The target is a DNA methylase from Casjensviridae, one of the enzymes that add methyl groups to DNA; the sequence shown may be a single domain of it. The binder is an antibody Fv with a heavy chain (HC) and a light chain (LC), each numbered straight along its sequence.

Target sequence: MSSEREKQAANLLKLKPGDSFFVACLPDKLTHIRRLGYKLGIKLSFRFVAVDPIYGLAGTRVTRKR
Starting design: VH: QVQLQESGPGLVKPSETLSLTCTVSGGSVSSRSSTWGWIRQPPGKGLEWIGSIYHSGRTLYNPSLKSRVTISVDTSKNQFSLKMNSMTAADTAVYYCARPDYERIPLGVGPIESGGFYWGQGTLVTVSS VL: QSALTQPPSVSGAPGQRVAISCTGSSANIGASNFVHWYQQLPRTAPKLLIYGTSKRASGVPDRFSGSQSGTSASLVITGLQPEDEADYFCQSWDDSLIAYVFGTGTKVTVL

Predicted structure:
């Protein structure tokens, strides 16, 4: 449980400002990632996209701003 | 290192169907990270995306061309293809196959993606009677 | 048609700075979609120069830089060299068209 949060935290810290990743879900399913970004002091944006150009799917493009 | 090579006829008559093939070497057309695309450039003019085929088999096409374009994959030959119906003189262009070139770092929620396209050498297609 | 507008040409002397604008809309650059830049030498295929708005492709010198703000993006070349004379195209994704869109192209001339 804390091991999973530690893995997610380490992975989020690999993002440089401007990096993004895609998750095939609505933004409201990612509140745990938003909270984790806040705790880590990194600013994340969560943008719904109807068609992601990399995957061709609907979902959320998550971007590190700072 | 993945390389892309276009092949097909250099001359097509008006109203006929263009058929182009892109041969992939140094990698697999079936790679799960792969999206394969076609882009064209009329002589002396800008670039126009034609369409892409995703690993899932889903296709997306430029809305202006969608009614006459089909993109497909042939895994046995390690190729992907473009068919474009009802060719006109306005379709004279250099045709490029392309693939995304992006960094992937696994994050448990998805890899980082931020790349653009790697391009083939291009093949000129002239539409003339 | 192109959804992204670029100046047709810019010029500079060797060693100078040139900037190329790429103006889009709220559906593409303004939606925070990435901007990619390609260099195209005469009679050759486009070559990836900048990806993800500001990241240099492998082998691209650090005198090339990219940025994006609002509905626009910019490619800057500092220390302009004769080999930089080429056509430059921006690219983004348009959420409304559900399509990749390219800029109109800019010819860079080194004086």
């Amino acid at each position: 449980m804390s091991s999973e949060r530690e893995k997610q935290a380490a992975n989020l810290l690999k993002l440089k400002p401007g990096d993004s990743f895609f998750v095939a879900c609505l933004p409201d399913k990612l509140t745990h990632i938003r909270r984790l970004g806040y705790k880590l002091g990194i600013k994340l944006s969560f943008r719904f996209v109807a068609v992601d150009p990399i995957y061709g799917l609907a979902g959320t493009r998550v971007t590190r701003k700072r | 290192q993945v390389q892309l090579q276009e092949s097909g006829p250099g001359l097509v008559k008006p109203s006929e169907t263009l058929s182009l093939t892109c041969t992939v070497s140094g990698g697999s057309v079936s790679s799960r990270s792969s999206t394969w695309g076609w882009i064209r450039q009329p002589p002396g003019k800008g670039l126009e995306w034609i369409g892409s085929i995703y690993h899932s088999g889903r296709t997306l096409y430029n809305p202006s061309l969608k009614s006459r374009v089909t993109i497909s994959v042939d895994t046995s030959k390690n190729q992907f293809s473009l068919k474009m119906n009802s060719m006109t003189a306005a379709d004279t262009a250099v045709y490029y196959c392309a693939r995304p070139d992006y960094e992937r770092i696994p994050l448990g929620v998805g890899p980082i993606e931020s790349g653009g396209f790697y391009w083939g050498q291009g093949t000129l297609v002239t539409v003339s009677s | 048609q192109s959804a992204l507008t670029q100046p047709p040409s810019v010029s500079g002397a060797p060693g100078q700075r040139v900037a190329i604008s790429c103006t889009g809309s709220s559906a593409n650059i303004g939606a925070s979609n990435f901007v990619h830049w390609y260099q195209q030498l005469p009679r050759t295929a486009p070559k990836l120069l900048i990806y993800g708005t500001s990241k240099r492709a492998s082998g691209v010198p650090d005198r090339f830089s990219g940025s994006q703000s609002g509905t626009s993006a910019s490619l800057v070349i500092t220390g302009l060299q004769p080999e930089d004379e080429a056509d430059y195209f921006c690219q983004s994704w348009d959420d409304s068209l559900i399509a990749y869109v390219f800029g109109t192209g800019t010819k860079v001339t080194v004086l």

Nothing here was tested at the bench: the structures and the effects on binding are all computed by a model.

In the starting pose, HC Tyr54 covers target Pro53 to Gly56 and hydrogen-bonds to the backbone of Pro53, while HC Arg58 does the same to the backbone of Gly56. HC Leu107, Val109 and Ile112 sit on a largely greasy surface that includes target Leu15, Phe21, Val23 and Ile33. HC Glu113 hydrogen-bonds to target Tyr55. The light chain adds charge: Lys55 pairs with target Asp19, and Asp95 with target Arg47.

### Round 1: HC 60, 107, 112 and LC 93

The mutations are HC Leu60Ile, Leu107Ile and Ile112Met, with LC Trp93Tyr. Leu60 and Trp93 both rest on target Val51; Trp93 also covers Pro53 and hydrogen-bonds to Val51's backbone. Leu107 touches target Asn11, Leu15 and Phe21, and Ile112 meets Leu15 and Asp19. Together, these mutations are predicted to render the binder less potent at binding the target than the best design so far, here the start. The pose shifts: Ile107 and Met112 both move onto target Tyr55, and HC Glu113 loses its hydrogen bond there, which may be part of the cost.

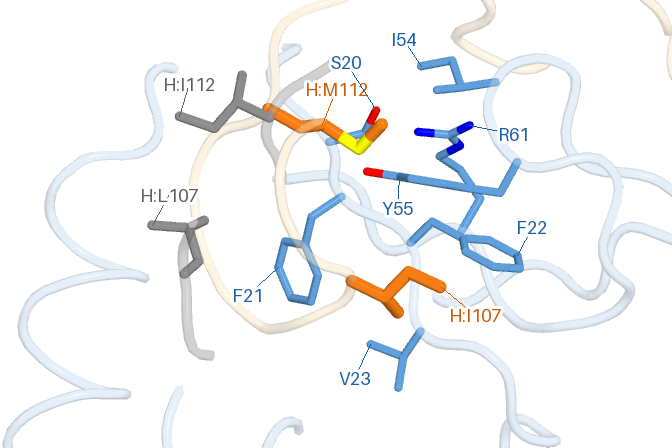
HC Leu107Ile and Ile112Met near target Phe21, Phe22, Ile54 and Tyr55, with old side chains gray, new ones orange and target residues blue. In every panel, a dashed line is a polar contact in that particular model; the text goes by what most predictions agree on, which may be fewer bonds.

### Round 2: HC 111 and LC 53, 100

The mutations are HC Pro111Glu, which starts from glancing contact with target Phe21 and Tyr55; LC Thr53Asn, at a position that does not reach the target; and LC Tyr100Trp, where the tyrosine lies on target Pro53. If you make these mutations, predicted binding to the target goes up. Trp100 still covers Pro53, perhaps more fully with its larger aromatic ring, and HC Leu107 and Ile112 now also reach target Lys14. The contacts do not show which mutation matters most. All three are carried forward.

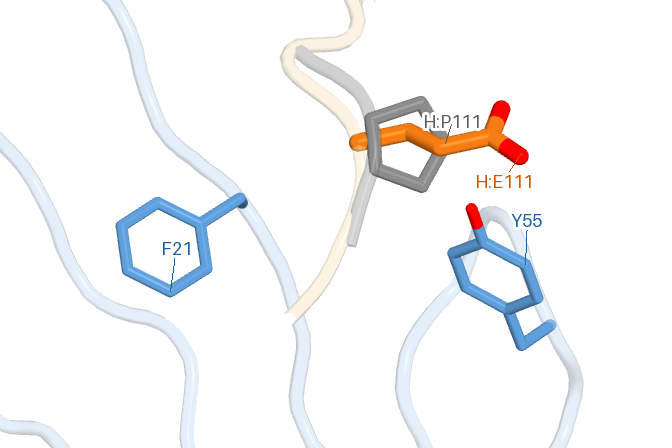
HC Pro111Glu beside target Phe21 and Tyr55.

### Round 3: HC 105, 107, 113 and LC 98

The mutations are HC Ile105Leu, Leu107Gly and Glu113Ser, with LC Ile98Asn. Ile105 grazes target Lys14; Leu107 sits on Asn11, Lys14 and Phe21; Glu113 hydrogen-bonds to Tyr55 and forms a salt bridge with Arg61; LC Ile98 rests on Val51. With these mutations, the predicted affinity for the target falls sharply. The model settles on no reliable pose, so new contacts cannot be read. Losing Leu107's greasy bulk and Glu113's charge are plausible causes.

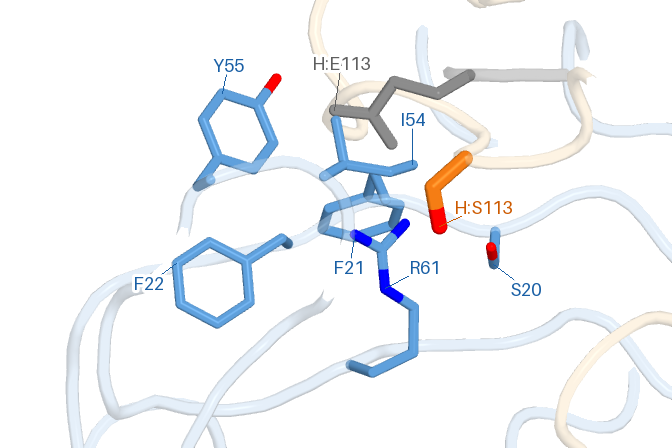
HC Glu113Ser, laid onto the earlier design's pose, near target Ser20, Tyr55 and Arg61.

### Round 4: HC 102, 109, 110 and LC 32

The mutations are HC Tyr102Phe, Val109Ile and Gly110Pro, with LC Ser32His. Tyr102 touches target Ile54, Val109 touches Phe21, Gly110 skims Phe21 and Phe22, and LC Ser32 hydrogen-bonds to Lys65. Relative to the best design so far, this binder is predicted to be less potent at binding the target. Pro110 now presses on Phe21, while Phe102 and Ile109 lose the target and LC His32 turns to Arg47. The bulkier proline may be crowding out its neighbors.

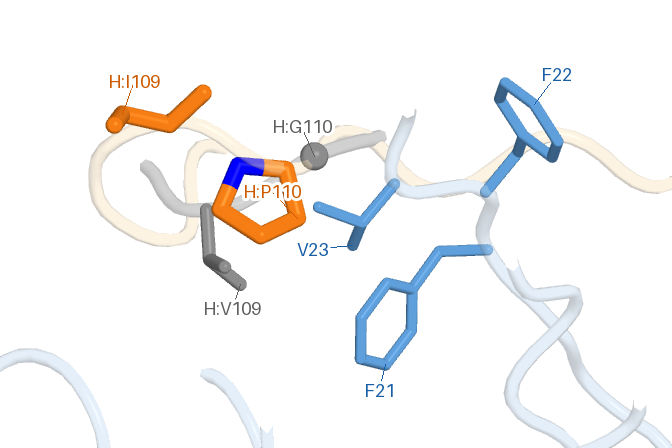
HC Gly110Pro and Val109Ile near target Phe21, Phe22 and Val23.

### Round 5: HC 104, 107, 112 and LC 33

The mutations are HC Arg104Pro, Leu107Asp and Ile112Val, with LC Asn33Ser. Arg104 hydrogen-bonds to target Tyr55 and LC Asn33 to target Arg47; Leu107 sits on Asn11, Lys14 and Phe21, and Ile112 on Lys14, Leu15 and Asp19. If you make these mutations, predicted binding to the target goes down by a large margin. Pro104 and Ser33 make no lasting contact, Val112 keeps only Asp19, and Asp107 merely skims Asn11. A charged aspartate is probably a poor match for greasy Phe21.

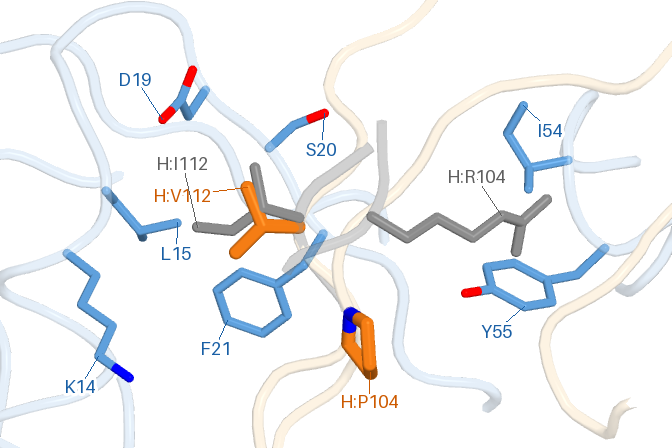
HC Ile112Val and Arg104Pro near target Lys14, Leu15, Asp19 and Tyr55.

### Round 6: HC 54, 104, 112 and LC 32

The mutations are HC Tyr54Ile, Arg104Ala and Ile112Ser, with LC Ser32Tyr. Tyr54 covers target Pro53 to Gly56 and hydrogen-bonds to Pro53's backbone; the other three have the contacts already described. With these mutations, the predicted affinity falls. HC Ile54 keeps only target Ile54 and Tyr55, Ala104 touches nothing, Ser112 hydrogen-bonds to the backbone of Ser20, and LC Tyr32 lies on Val49 and Arg61. Isoleucine's side chain cannot hydrogen-bond, so the lost link to Pro53 may contribute.

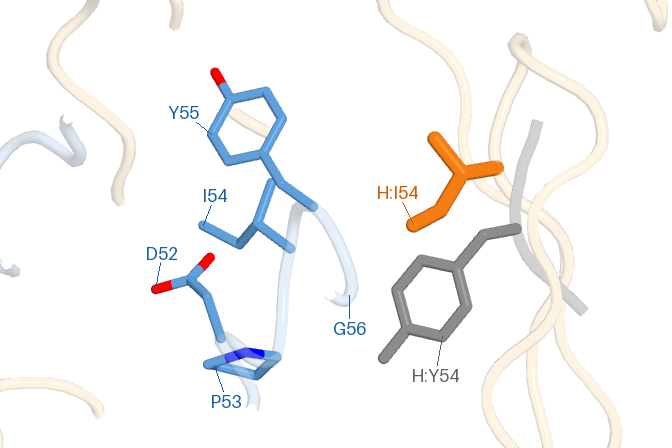
HC Tyr54Ile over target Pro53, Ile54, Tyr55 and Gly56.

### Round 7: HC 35, 102, 109 and LC 32

The mutations are HC Thr35Asn, Tyr102Phe and Val109Ile, with LC Ser32Gly. Thr35 only skims target Ile54, Tyr102 rests on Ile54, Val109 touches Phe21, and LC Ser32 hydrogen-bonds to Lys65. The model predicts that this binder is more potent at binding the target than the best design so far. Asn35 hydrogen-bonds to Ile54's backbone, and Ile109 spans Phe21, Val23 and Ile33, where its extra greasy bulk probably fits well. Phe102 loses its contact and Gly32 just grazes Arg47. All four mutations are carried forward.

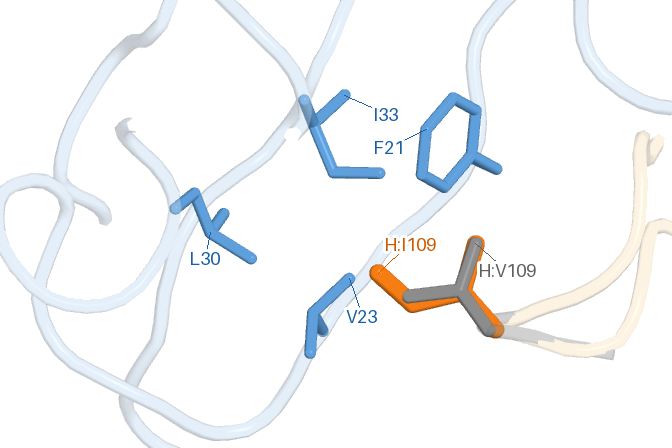
HC Val109Ile near target Phe21, Val23, Leu30 and Ile33.

### Round 8: HC 54, 58, 106, 115

The mutations are HC Tyr54Leu, Arg58Tyr, Pro106Ser and Gly115Asp. Tyr54 and Arg58 hydrogen-bond to the backbones of target Pro53 and Gly56, Pro106 makes a backbone hydrogen bond to Lys14, and Gly115 stands clear of the target. If you make these mutations, predicted binding goes down steeply. No trustworthy pose emerges. Leucine cannot replace Tyr54's hydrogen bond, which may be one reason among several.

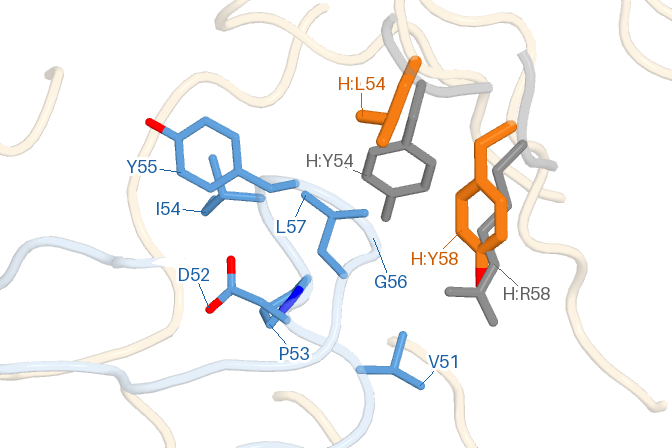
HC Tyr54Leu and Arg58Tyr, laid onto the earlier design's pose, near target Pro53, Tyr55 and Gly56.

### Round 9: HC 35, 104, 110 and LC 32

The mutations are HC Asn35Thr, Arg104Ile and Gly110Ala, with LC Gly32His. Asn35 hydrogen-bonds to Ile54's backbone and Arg104 to Tyr55; Gly110 skims Phe21 and Phe22, and LC Gly32 skims Arg47. With these mutations, the predicted affinity falls sharply. Ala110 and LC His32 gain contact with Phe21 and Arg47, but the hydrogen bonds from positions 35 and 104 vanish, as neither new side chain restores them. That loss of polar contact may outweigh the gains.

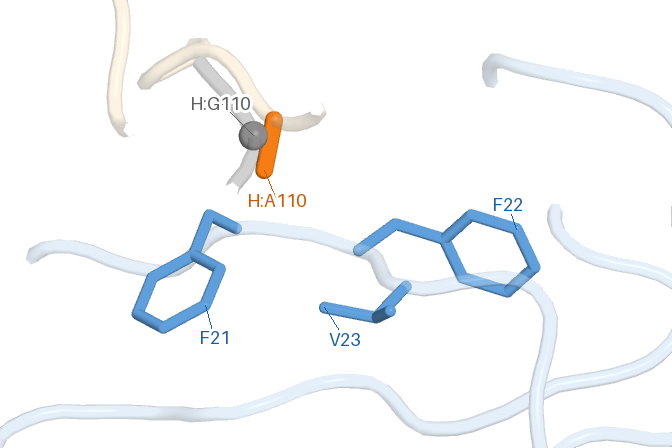
HC Gly110Ala near target Phe21, Phe22 and Val23.

### Round 10: HC 60, 109 and LC 98

The mutations are HC Leu60Tyr and Ile109Tyr, with LC Ile98Trp. Leu60 and LC Ile98 rest on target Val51, and Ile109 on Phe21, Val23 and Ile33. This binder is predicted to be far less potent at binding the target than the best design so far. Yet Tyr109 gains Gln8, Asn11 and a hydrogen bond to Leu12's backbone, Tyr60 adds Gly56, and Trp98 keeps Val51. The contacts do not explain the size of the drop; excess bulk is only a possibility.

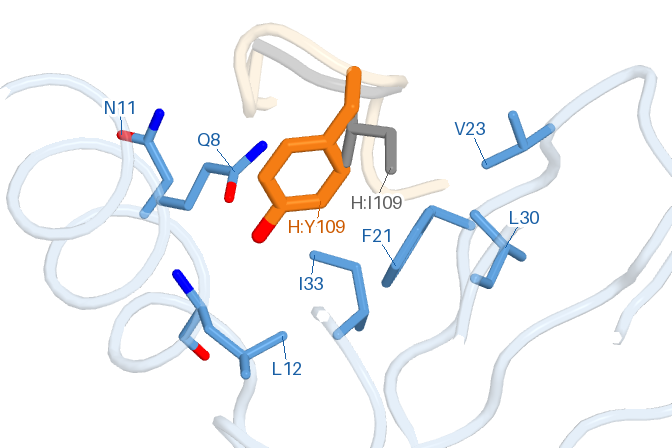
HC Ile109Tyr near target Gln8, Asn11, Leu12, Phe21 and Ile33.

### Round 11: HC 35, 105 and LC 32, 34

The mutations are HC Asn35Asp and Ile105Thr, with LC Gly32Asn and Phe34Tyr. Asn35 hydrogen-bonds to Ile54's backbone, Ile105 grazes Lys14, LC Gly32 grazes Arg47, and LC Phe34 rests on Ser20. If you make these mutations, predicted binding goes down heavily. LC Asn32 and Tyr34 both gain hydrogen bonds to Ser20, but Asp35 loses its own, and HC Pro106 and Leu107 lose their backbone hydrogen bonds. The heavy-chain losses may outweigh the light-chain gains.

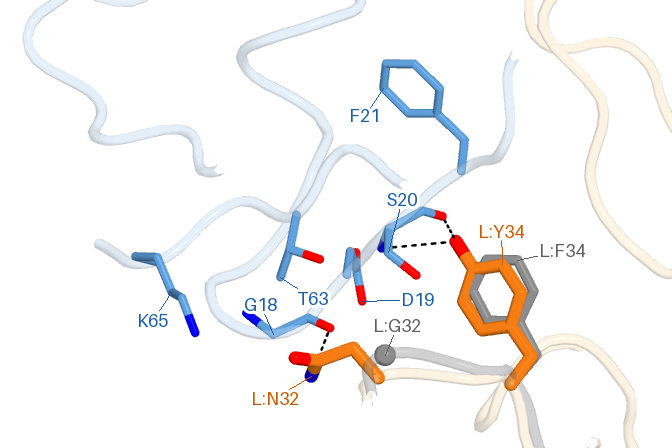
LC Phe34Tyr and Gly32Asn near target Ser20, Thr63 and Lys65, with the old binder laid onto the new pose.

### Round 12: HC 104, 107, 112

The mutations are HC Arg104Ile, Leu107Asn and Ile112Met. Arg104 hydrogen-bonds to Tyr55, Leu107 sits on Asn11, Lys14 and Phe21, and Ile112 on Leu15 and Asp19. With these mutations, the predicted affinity falls. Met112 adds Phe21 to its contacts, but Asn107 gives up Lys14 and Ile104 only grazes Tyr55. A polar asparagine is probably less at home beside Phe21 than leucine.

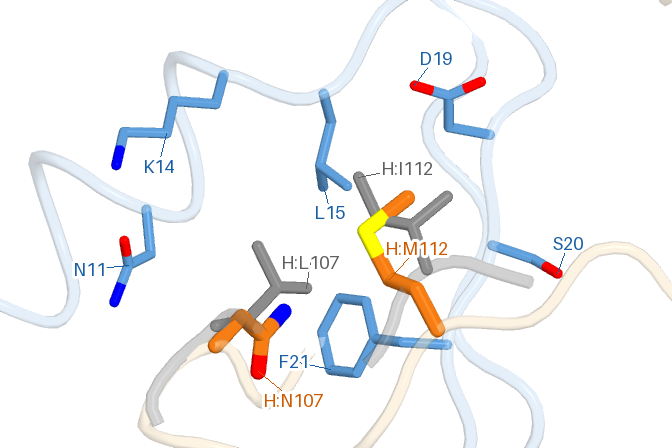
HC Ile112Met and Leu107Asn near target Asn11, Lys14, Leu15 and Phe21.

### Round 13: HC 104, 107, 109

The mutations are HC Arg104Ser, Leu107Ile and Ile109Val. The old residues touch Tyr55; Asn11, Lys14 and Phe21; and Phe21, Val23 and Ile33, respectively. The model predicts a binder about equally potent at binding the target, so the best design so far stays unchanged. Ile107 keeps all of Leu107's contacts, Val109 keeps only Phe21, and Ser104 reaches nothing. New light-chain contacts with Thr63 and Pro17 may offset the losses.

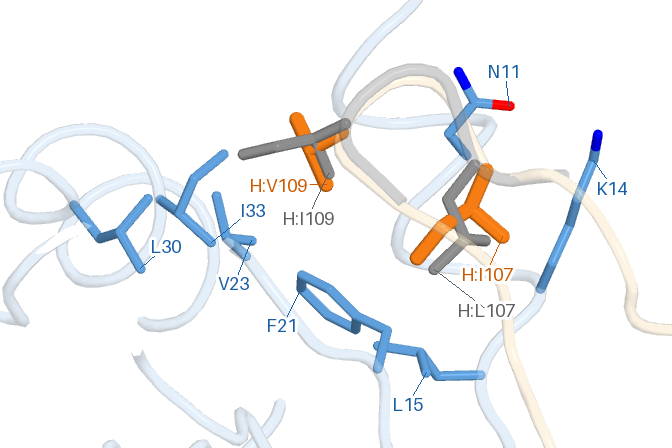
HC Leu107Ile and Ile109Val near target Asn11, Lys14, Phe21, Val23 and Ile33.

### Round 14: HC 54, 108, 112

The mutations are HC Tyr54Phe, Gly108Ala and Ile112Leu. Tyr54 covers Pro53 to Gly56 and hydrogen-bonds to Pro53's backbone, Gly108 skims Asn11, and Ile112 sits on Leu15 and Asp19. If you make these mutations, predicted binding goes down by a wide margin. Phe54 keeps the coverage but, lacking a hydroxyl, not the hydrogen bond. Leu112 drops Leu15, and Ala108 only skims its surroundings. The missing hydroxyl is a likely contributor, not a proven one.

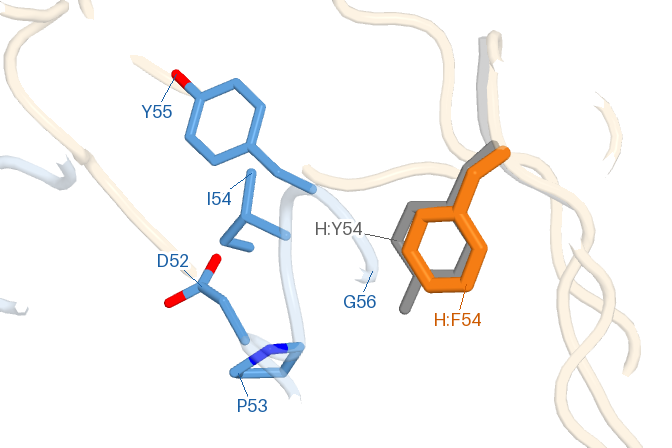
HC Tyr54Phe over target Pro53, Ile54, Tyr55 and Gly56.

### Round 15: HC 54, 107 and LC 93

The mutations are HC Tyr54Phe and Leu107Phe, with LC Trp93Asp. Tyr54 and Leu107 have the contacts described above; LC Trp93 lies on Pro53 and hydrogen-bonds to Val51's backbone. With these mutations, the predicted affinity falls sharply. The model cannot place the binder reliably. Swapping a broad aromatic for a small charged residue at LC 93 may well hurt beside Pro53.

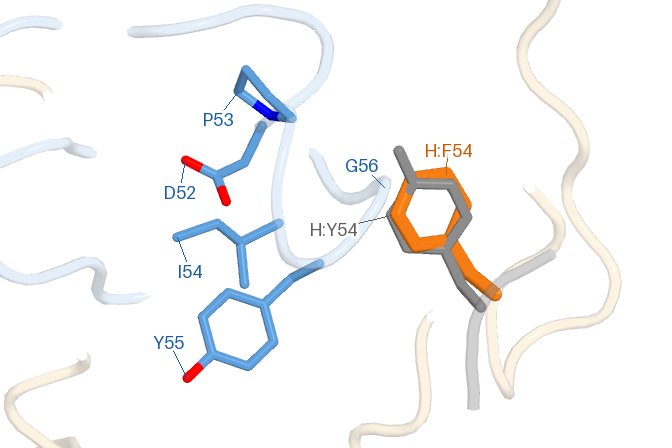
HC Tyr54Phe over target Asp52, Pro53, Ile54 and Tyr55.

### Round 16: HC 109, 113 and LC 55

The mutations are HC Ile109Val and Glu113Gly, with LC Lys55Arg. Ile109 touches Phe21, Val23 and Ile33; Glu113 pairs with Arg61 and hydrogen-bonds to Tyr55; LC Lys55 pairs with Asp19. This binder is predicted to be less potent at binding the target than the best design so far. LC Arg55 keeps its salt bridge and Val109 loses only Ile33, whereas Gly113 has no side chain to pair with Arg61, which is the likelier cost.

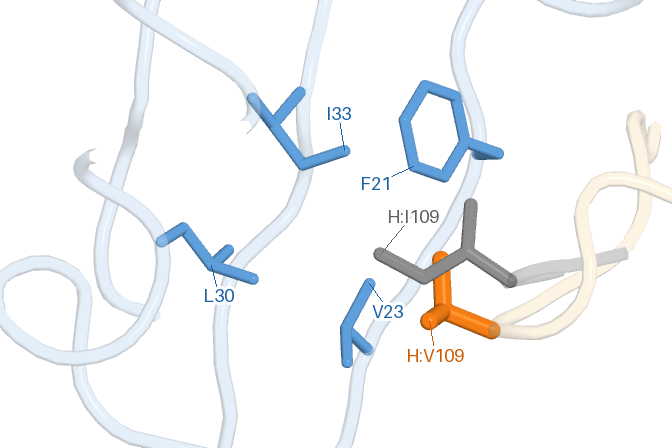
HC Ile109Val near target Phe21, Val23, Leu30 and Ile33.

### Round 17: HC 60, 112 and LC 31

The mutations are HC Leu60Phe and Ile112Gly, with LC Ala31Leu. Leu60 rests on Val51, Ile112 on Leu15 and Asp19, and LC Ala31 makes a backbone hydrogen bond to Arg47. If you make these mutations, predicted binding goes down greatly. Phe60 adds Gly56, but Gly112 loses Leu15 and Asp19, and LC Leu31 trades its hydrogen bond for side-chain contact with Arg47. Removing the greasy side chain at 112 is a plausible cause.

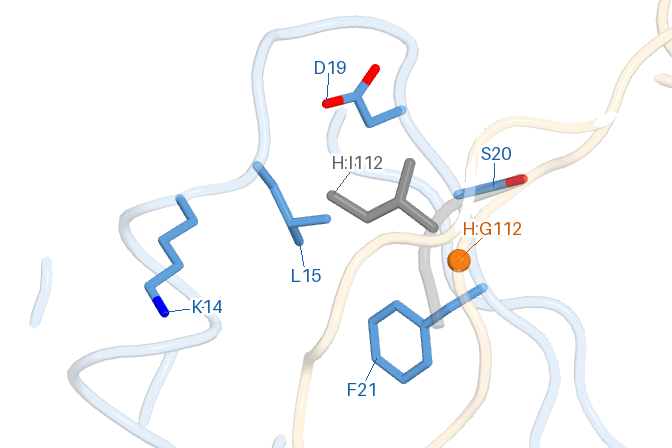
HC Ile112Gly near target Lys14, Leu15, Asp19 and Phe21.

### The best design overall

The best design is the one reached in round 7. It differs from the start by HC Thr35Asn, Tyr102Phe, Val109Ile and Pro111Glu, and by LC Ser32Gly, Thr53Asn and Tyr100Trp. Its predicted binding is far better than the starting design's.

Final design: VH: QVQLQESGPGLVKPSETLSLTCTVSGGSVSSRSSNWGWIRQPPGKGLEWIGSIYHSGRTLYNPSLKSRVTISVDTSKNQFSLKMNSMTAADTAVYYCARPDFERIPLGIGEIESGGFYWGQGTLVTVSS VL: QSALTQPPSVSGAPGQRVAISCTGSSANIGAGNFVHWYQQLPRTAPKLLIYGNSKRASGVPDRFSGSQSGTSASLVITGLQPEDEADYFCQSWDDSLIAWVFGTGTKVTVL

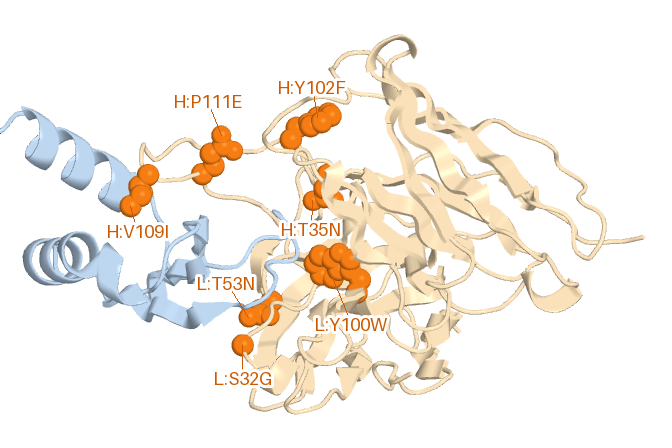
The whole complex, target pale blue and binder pale orange, with the side chains that differ from the start as orange spheres.

### What this target wants from a binder

The predictions favor a tyrosine at HC 54, able both to cover target Pro53 to Gly56 and to hydrogen-bond; isoleucine, leucine and phenylalanine all appear only in weaker designs. Around target Phe21, they favor greasy, mid-sized side chains: leucine or isoleucine at HC 107, isoleucine or perhaps valine at HC 109, and isoleucine at HC 112, where no replacement helps. Glycine, polar or charged residues, and phenylalanine at HC 107 all accompany losses.

Charge should answer charge: glutamate at HC 113 for target Arg61, lysine at LC 55 for Asp19, and aspartate at LC 95, never varied here, for Arg47. Asparagine at HC 35 suits Ile54's backbone, and tryptophans at LC 93 and 100 suit Pro53. Arg104 on the heavy chain looks less critical, since one design without it holds level.

What to avoid, on these predictions, is bulk at HC 60, HC 110 and LC 32, and the loss of greasy or charged anchors. Because mutations were made in groups, these remain leanings rather than proofs for any single position.